# Mutations at the interface between a minibinder and a Uma2 family endonuclease

The target was a Uma2 family endonuclease from Hymenobacter sp. BRD67, or possibly one domain of it. Its binding site comprised an exposed β-strand and an adjoining hydrophobic surface that extended to a strand and a short helix near the C-terminus.

Target sequence: MGKRYNSLSLAPTTAIEILSPTQALDLLITKIREFYFPAGVQSAWLIAPAVKSVYLFLPGQPAKVYGSGTLHDPITQFDVSLEALFK

Starting minibinder, 93 residues: MEAEEVLIQILKKLLKKKLKPDIFIRIKAEDGGRKISMLIRKSPDRVKAKFIVDNDKEIIPFIKKLLKERYIEDPKIKENGGALTFEFEFKKK

The predicted pose of the binder on its target:
């Protein structure tokens, strides 16, 4: 079959993490910046339902924090209203 | 099941959106010790999606109901160890 997967591992284009109340936010941020982005992830979201917030991460940029309104991910062109997400 | 509800809302939006080629999205959640993942991949003529959830008899009717609301009534269900995989796809026109 041409190029067979031997040990290829594909990073997703976008990684989305939904935070449970027991997870530490700083650990997920570290995972995004130190593991996901170096592996080739192009955007990442941290969704914190307990505080109805979403964090959008792009490599080399400060996080964008959304408490209301609409998140726009320029990598996927995906838009999500926080109202719809947390309804 | 707040995390599951958020994941479902994201799925609803992703299923409506026309995905660009080569987009691969992974969504992970953990709720009450239960792990839930959703994977979405594009191929040339279809968009494949799957849920990977802990094997729990109560989760199957819940996932099927949500997929039925999106007109996906016959997902492929596979058991892999302690996890269930629900696979489904959408044809591109």
């Amino acid at each position: 079959m041409g190029k067979r997967y031997n040990s290829l591992s594909l990073a997703p284009t976008t990684a989305i993490e939904i935070l449970s109340p027991t997870q530490a936010l700083d650990l997920l941020i570290t995972k995004i910046r130190e593991f996901y982005f170096p592996a080739g992830v192009q955007s990442a979201w941290l969704i914190a339902p307990a505080v109805k917030s979403v964090y959008l991460f792009l490599p080399g940029q400060p996080a964008k924090v959304y408490g209301s309104g609409t998140l726009h991910d320029p990598i996927t062109q995906f838009d999500v209203s926080l109202e719809a997400l947390f309804k | 099941m707040e995390a599951e509800e958020v994941l479902i809302q994201i799925l609803k939006k992703l299923l409506k959106k026309k995905l660009k080629p080569d987009i691969f999205i992974r969504i992970k959640a953990e709720d009450g010790g239960r792990k839930i993942s959703m994977l979405i991949r594009k191929s040339p003529d279809r968009v494949k999606a799957k849920f990977i959830v802990d094997n729990d008899k109560e989760i199957i009717p819940f996932i099927k109901k949500l997929l039925k609301e999106r007109y996906i009534e016959d997902p492929k269900i596979k058991e892999n160890g302690g996890a269930l995989t629900f696979e489904f796809e959408f044809k591109k026109k």

None of these binders was made or assayed; all structures and binding effects were computed.

In the starting model, binder strand 1 paired with target Thr13 to Ile18 through backbone hydrogen bonds, while binder helix 1 lay across target Ile16, Ile18, Ile47, Phe78 and Leu85. Each round applied script-chosen mutations to the reference, meaning the best design up to that point, and was judged against it. Residues below belong to the binder unless identified as the target's.

## The paired strand and helix 1

In round 1, F24S was predicted to be tolerated, with no clear gain, and the starting design remained the reference. Phe24, on strand 1, had rested against target Ala11 and Pro12. Serine gave up that packing but kept the strand pairing and added a side-chain hydrogen bond to the backbone of target Thr13, which may have compensated for the missing ring.

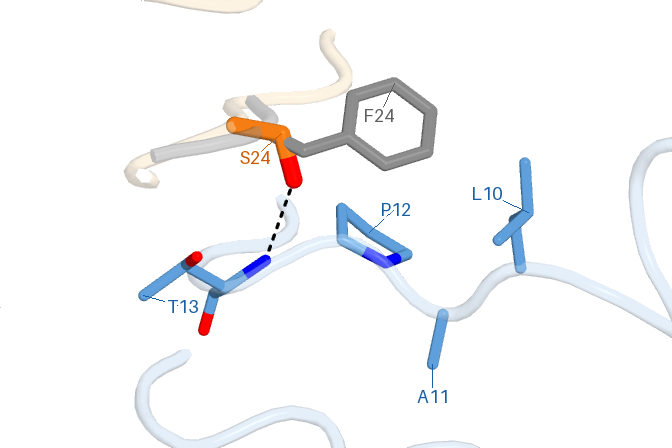
F24S beside target Leu10 to Thr13, with the old side chain in gray, the new one in orange and target residues in blue. The close-ups each come from a single predicted structure, whose polar contacts are dashed; the discussion ignores those that don't recur across predictions.

Round 2, V6W+F24Q, was computed to be unfavorable. In helix 1, Trp6 reached target Pro49 and Phe86 but lost valine's contact with target Ile47, and Ile10 parted from target Leu85. Gln24 kept the strand pairing but no longer touched target Ala11. Since serine had been tolerated at position 24, crowding by the bulky tryptophan was a plausible cause, although it was not tested alone.

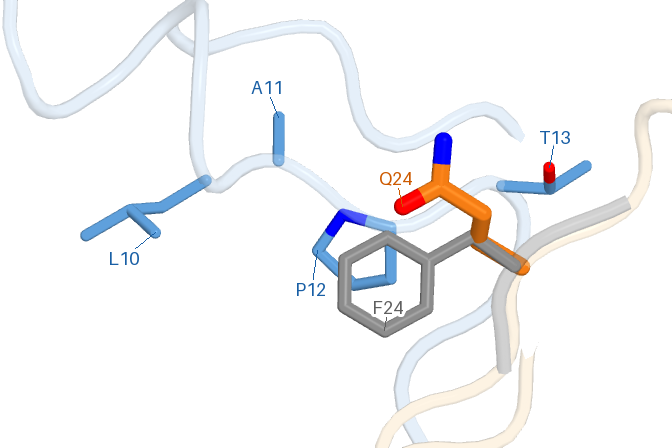
F24Q with target Leu10, Ala11, Pro12 and Thr13.

With Q9N+K17Q in round 3, predicted affinity rose, and this variant became the reference. Gln9 in helix 1 had only grazed target Ala84 and Leu85, whereas the shorter Asn9 hydrogen-bonded to their backbone. In the following loop, Gln17 retained lysine's contact with target Phe78 and bonded to the backbone of target Asp79. Both amides appeared to secure the polar rim of the hydrophobic surface, but their contributions could not be separated.

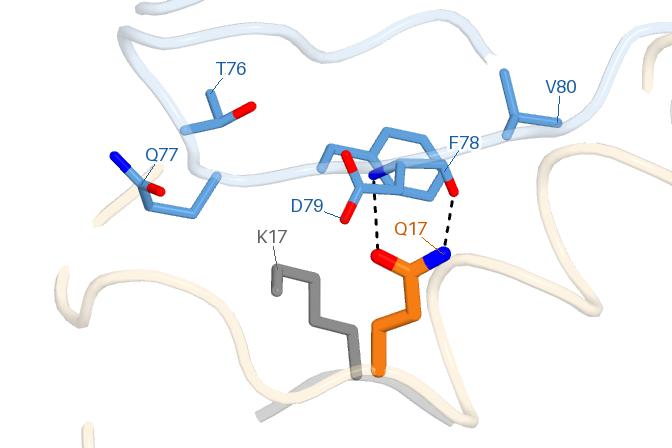
K17Q with target Thr76 to Val80.

## The connecting loop and surrounding strands

Round 4, L19R+I25T, was predicted to be severely damaging. Loop residue Leu19 had lain against target Phe78, whereas arginine met target Gln77 instead, and Gln17 lost its hold on target Asp79. On strand 1, Thr25 still touched target Ile16 and added target Thr14. Either mutation could have been costly by bringing a polar group to a largely nonpolar surface.

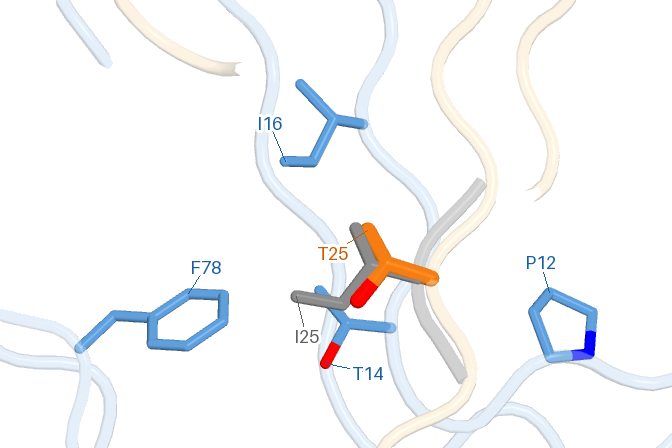
I25T with target Pro12, Thr14, Ile16 and Phe78.

In round 5, E2S+R26M left predicted affinity about level and was not retained. Near the N-terminus, Ser2 lost glutamate's contact with target Pro49. Met26 preserved arginine's backbone bonds and its packing against target Pro12, and also reached target Tyr36. Strand pairing relies on main-chain atoms, which may explain why the charge at position 26 seemed dispensable.

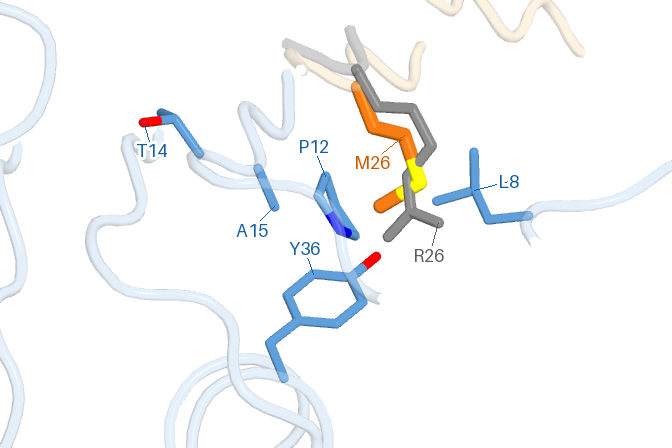
R26M with target Leu8, Pro12, Thr14, Ala15 and Tyr36.

The calculation disfavored E2D+L19F in round 6. Asp2 lost the contact with target Pro49, while Phe19 stayed against target Phe78. The same loss at position 2 had been tolerated in round 5, suggesting that a rigid ring suited position 19 less well than leucine, though the contacts did not establish this.

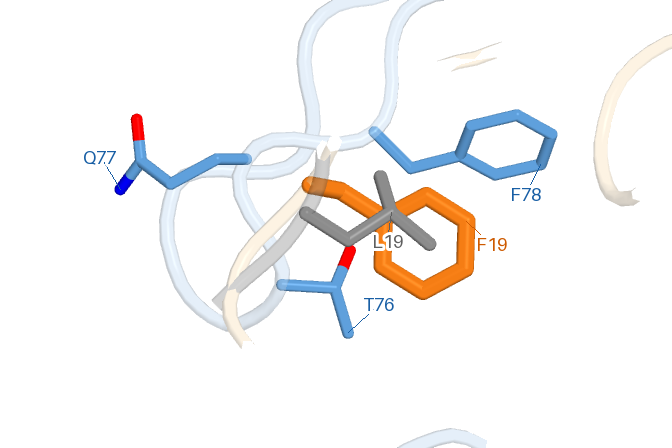
L19F with target Thr76, Gln77 and Phe78.

F88Y, in round 7, was predicted to be advantageous and was carried forward. Neither residue at this strand 5 position made steady contact with the target, and the only interface change was the loss of a backbone bond between Lys20 and target Thr76. The contacts did not explain the gain; the added hydroxyl may have acted within the binder's own fold.

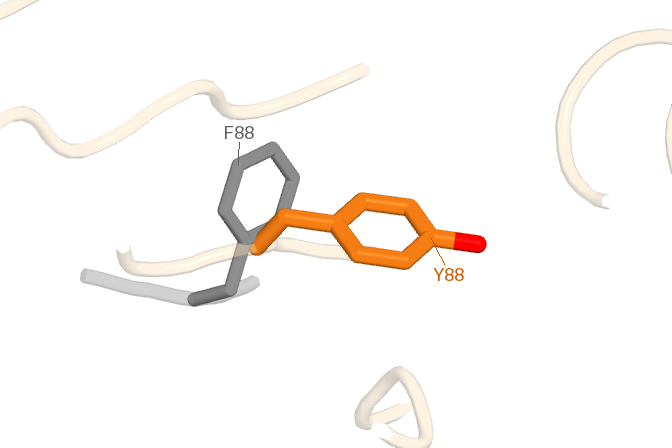
F88Y, with no target residue near enough to be drawn.

Predicted affinity fell with L19K in round 8. Lysine gave up leucine's packing against target Phe78 and only brushed target Gln77, while Gln17 lost its packing against target Asp79. This single mutation echoed the arginine variant and suggested that a long, charged side chain could not replace leucine beside the target's aromatic ring.

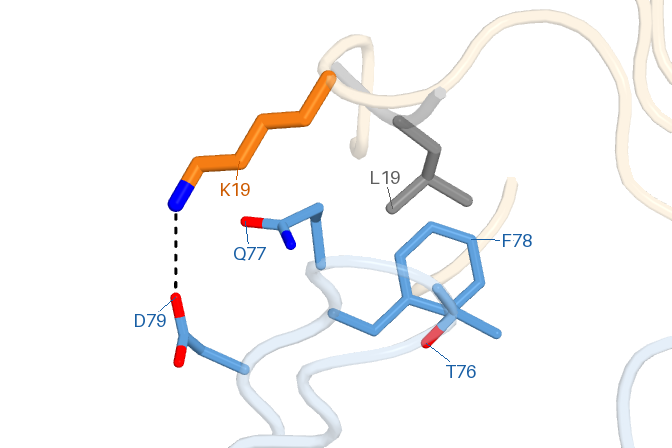
L19K with target Thr76 to Asp79.

Round 9, K28T, was computed to be unfavorable. Threonine maintained the strand's backbone bonds to target Ile16 and Ile18 but lost lysine's contact with target Glu17. A long, positively charged side chain probably complemented that acidic neighbor better than a short, neutral one.

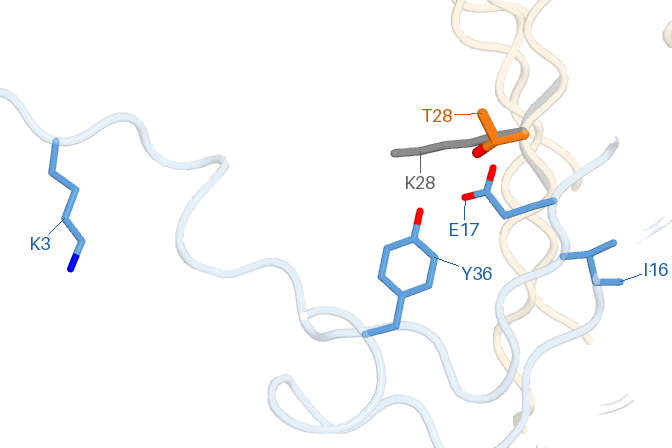
K28T with target Lys3, Ile16, Glu17 and Tyr36.

## Around target Phe78 and along strand 1

In round 10, K13I+K20L was favored by the calculation and became the reference. Ile13, in helix 1, kept the contacts with target Phe78 and Val80 and added target Ala84. In the loop, Leu20 exchanged lysine's contacts with target Ile75 and Gln77 for target Phe78, which Leu19 no longer touched, and Pro21 settled against target Thr76 and Gln77. Replacing both charges with aliphatic groups plausibly buried the hydrophobic surface better, although neither mutation was isolated.

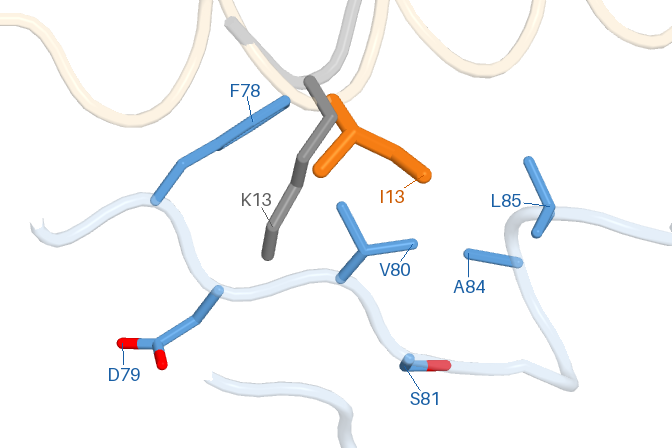
K13I with target Phe78 to Ser81, Ala84 and Leu85.

With I23L+I25V in round 11, predicted affinity fell steeply. On strand 1, residue 23 moved from target Thr76 to target Phe78, while the smaller Val25 left that ring and touched target Thr14 and Ile16. Pro21 lost its target contacts, and Phe24 lost a hydrogen bond to target Thr13. Both mutations conserved hydrophobicity, so side-chain shape appeared to matter here.

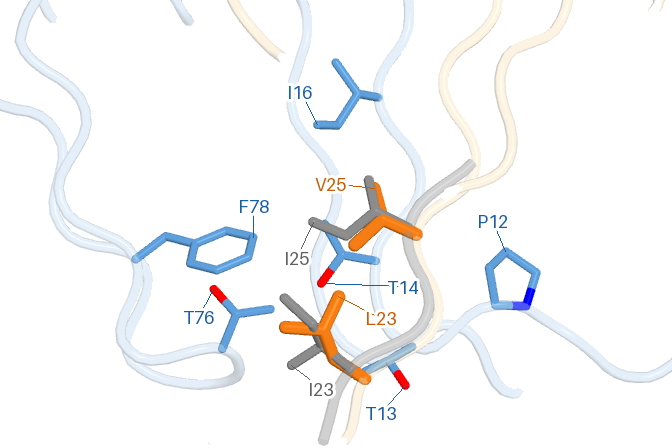
I23L+I25V with target Pro12 to Thr14, Ile16, Thr76 and Phe78.

Round 12, F24W+E30S, was strongly disfavored by the calculation. Trp24 extended phenylalanine's packing to target Leu10. Farther along the strand, Ser30 bonded to target Glu17 and Ile18 in place of target Ser20. However, Ile10, Ile13 and Leu20 all separated from target Phe78, suggesting that the gains along the strand came at the expense of more valuable packing.

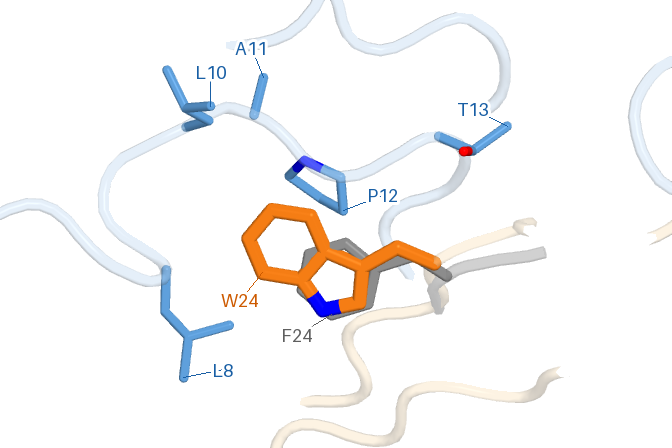
F24W with target Leu8 and Leu10 to Thr13.

## The target-facing side of helix 1

I13T+I25V, in round 13, was computed to be highly unfavorable. Thr13 kept target Val80 but lost target Phe78 and Ala84, whereas Val25 retained isoleucine's partners. Ile10, Gln17 and Leu20 also left target Phe78. The small, polar threonine may have loosened this cluster, but I25V had also been present in round 11 and could have contributed.

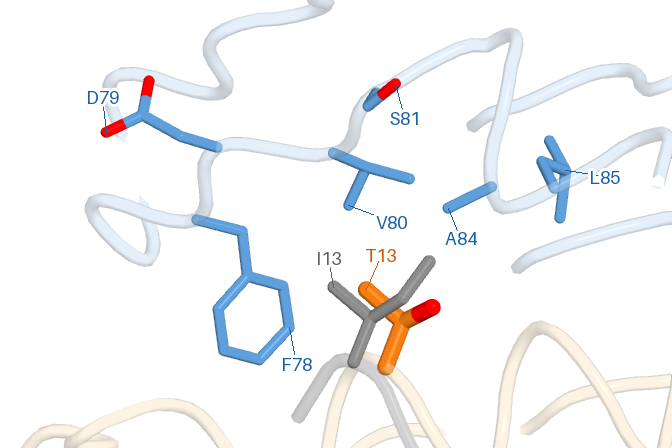
I13T with target Phe78 to Ser81, Ala84 and Leu85.

Round 14, I10N+L14E, was predicted to be severely damaging. Ile10 had packed against target Phe78 and Leu85, and Leu14 against target Phe78. The variant could not be placed reliably on the target, so its contacts were unknown. Burying an amide and a carboxylate without polar partners would be expected to carry a large desolvation cost.

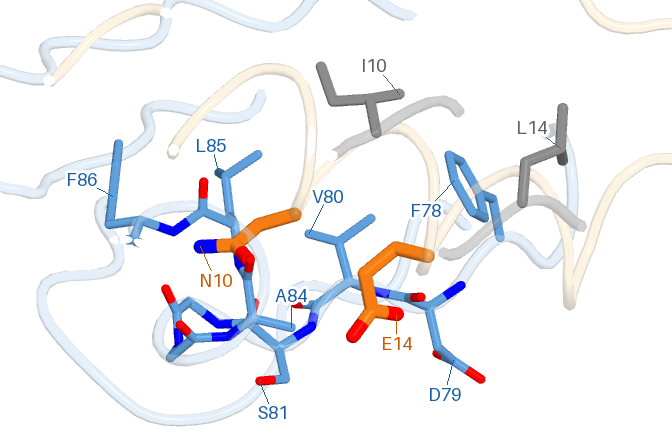
I10N+L14E, superimposed on the earlier design's pose, with target Phe78 to Lys87.

In round 15, M1I+I10W made predicted affinity fall sharply. At the N-terminus, Ile1 kept methionine's contact with target Phe86 but lost target Lys87. Trp10 added target Ile16 to isoleucine's partners, yet Leu20 and Pro21 disengaged from the target. The large indole may have altered how the helix sat and so displaced the loop.

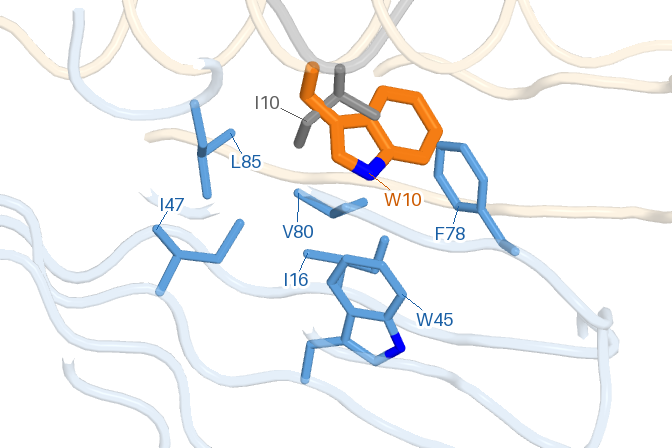
I10W with target Ile16, Trp45, Ile47, Phe78, Val80 and Leu85.

## The interface rim and the scaffold behind it

The calculation strongly disfavored F24Y+D74P in round 16. Tyr24 reproduced phenylalanine's contacts, and loop position 74 had no stable target contact before or after. Elsewhere, Ile10 lost target Phe78 and Pro21 lost target Gln77. Proline may have strained the binder's backbone, but an effect of the tyrosine hydroxyl could not be excluded.

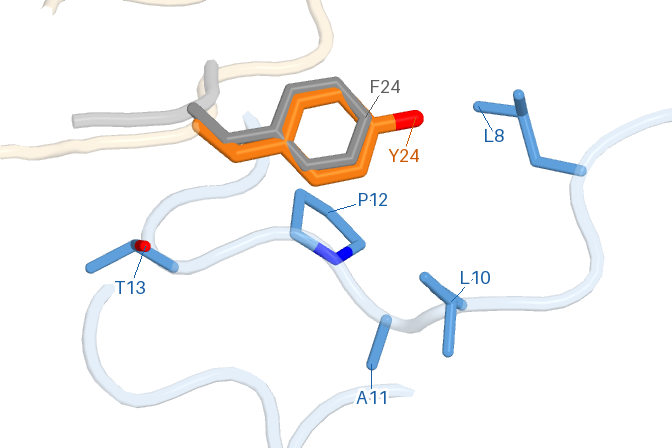
F24Y with target Leu8 and Leu10 to Thr13.

R70T, in round 17, was computed to be highly unfavorable. Neither residue at this helix 2 position engaged the target steadily, yet Leu20 lost target Phe78 and Pro21 lost target Thr76 and Gln77. The effect was presumably indirect: threonine is a poorer helix former than arginine and may have weakened the scaffold supporting the loop.

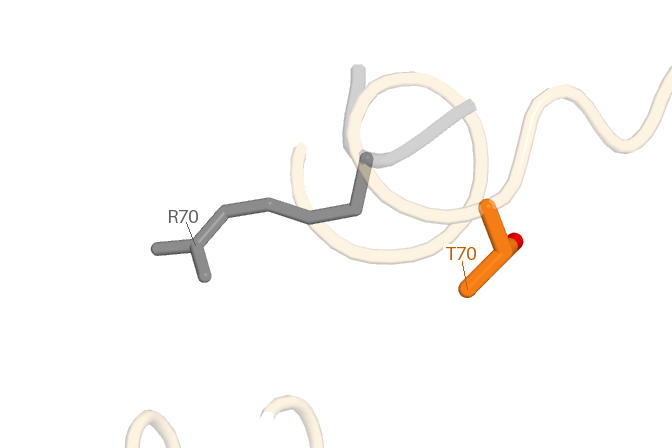
R70T, with the earlier binder superimposed on the new pose and no target residue near enough to be drawn.

## The interface as a whole

The best design was that of round 10, carrying Q9N+K13I+K17Q+K20L+F88Y. The calculation favored it over the starting design by a wide margin, and its interface was modelled with confidence.

Final sequence: MEAEEVLINILKILLKQKLLPDIFIRIKAEDGGRKISMLIRKSPDRVKAKFIVDNDKEIIPFIKKLLKERYIEDPKIKENGGALTFEYEFKKK

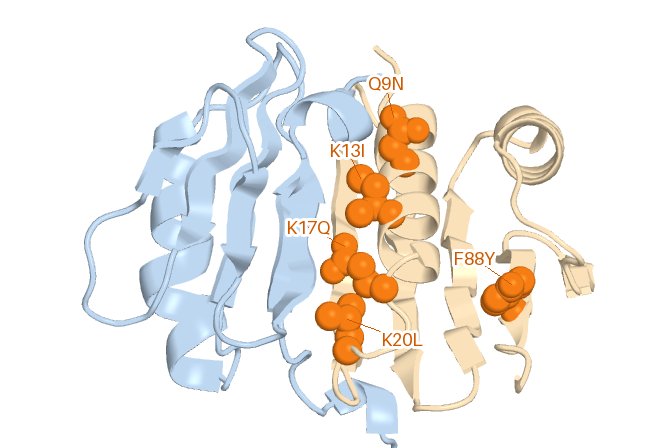
The final complex, with the target in pale blue, the binder in pale orange and side chains that differ from the start as orange spheres.

The predictions favored a binder that paired with target Thr13 to Ile18 through the backbone of positions 24, 26 and 28 and covered the neighboring hydrophobic surface with aliphatic side chains. Ile10, Ile13, Leu14, Leu20 and Ile25 surrounded target Phe78, Val6 and Ile27 covered target Ile18, and Pro21 and Ile23 rested on target Thr76. At the rim, the amides Asn9 and Gln17 were favored as a pair and bonded to the target's backbone. Leucine was preferred at position 19 and lysine over threonine at 28, although their side-chain contacts did not persist in the final model. Serine at 24 and methionine at 26 were tolerated.

The predictions argued against polar or charged replacements at positions 10, 13, 14, 19 and 25, tryptophan at 6 or 10, reshaped side chains at 23 and 25, and larger rings at 24, though most of these were tested only in pairs. Away from the interface, they favored tyrosine at 88 and keeping Arg70, and cautioned against proline at 74. Added contacts elsewhere did not raise predicted affinity in variants that lost packing around target Phe78.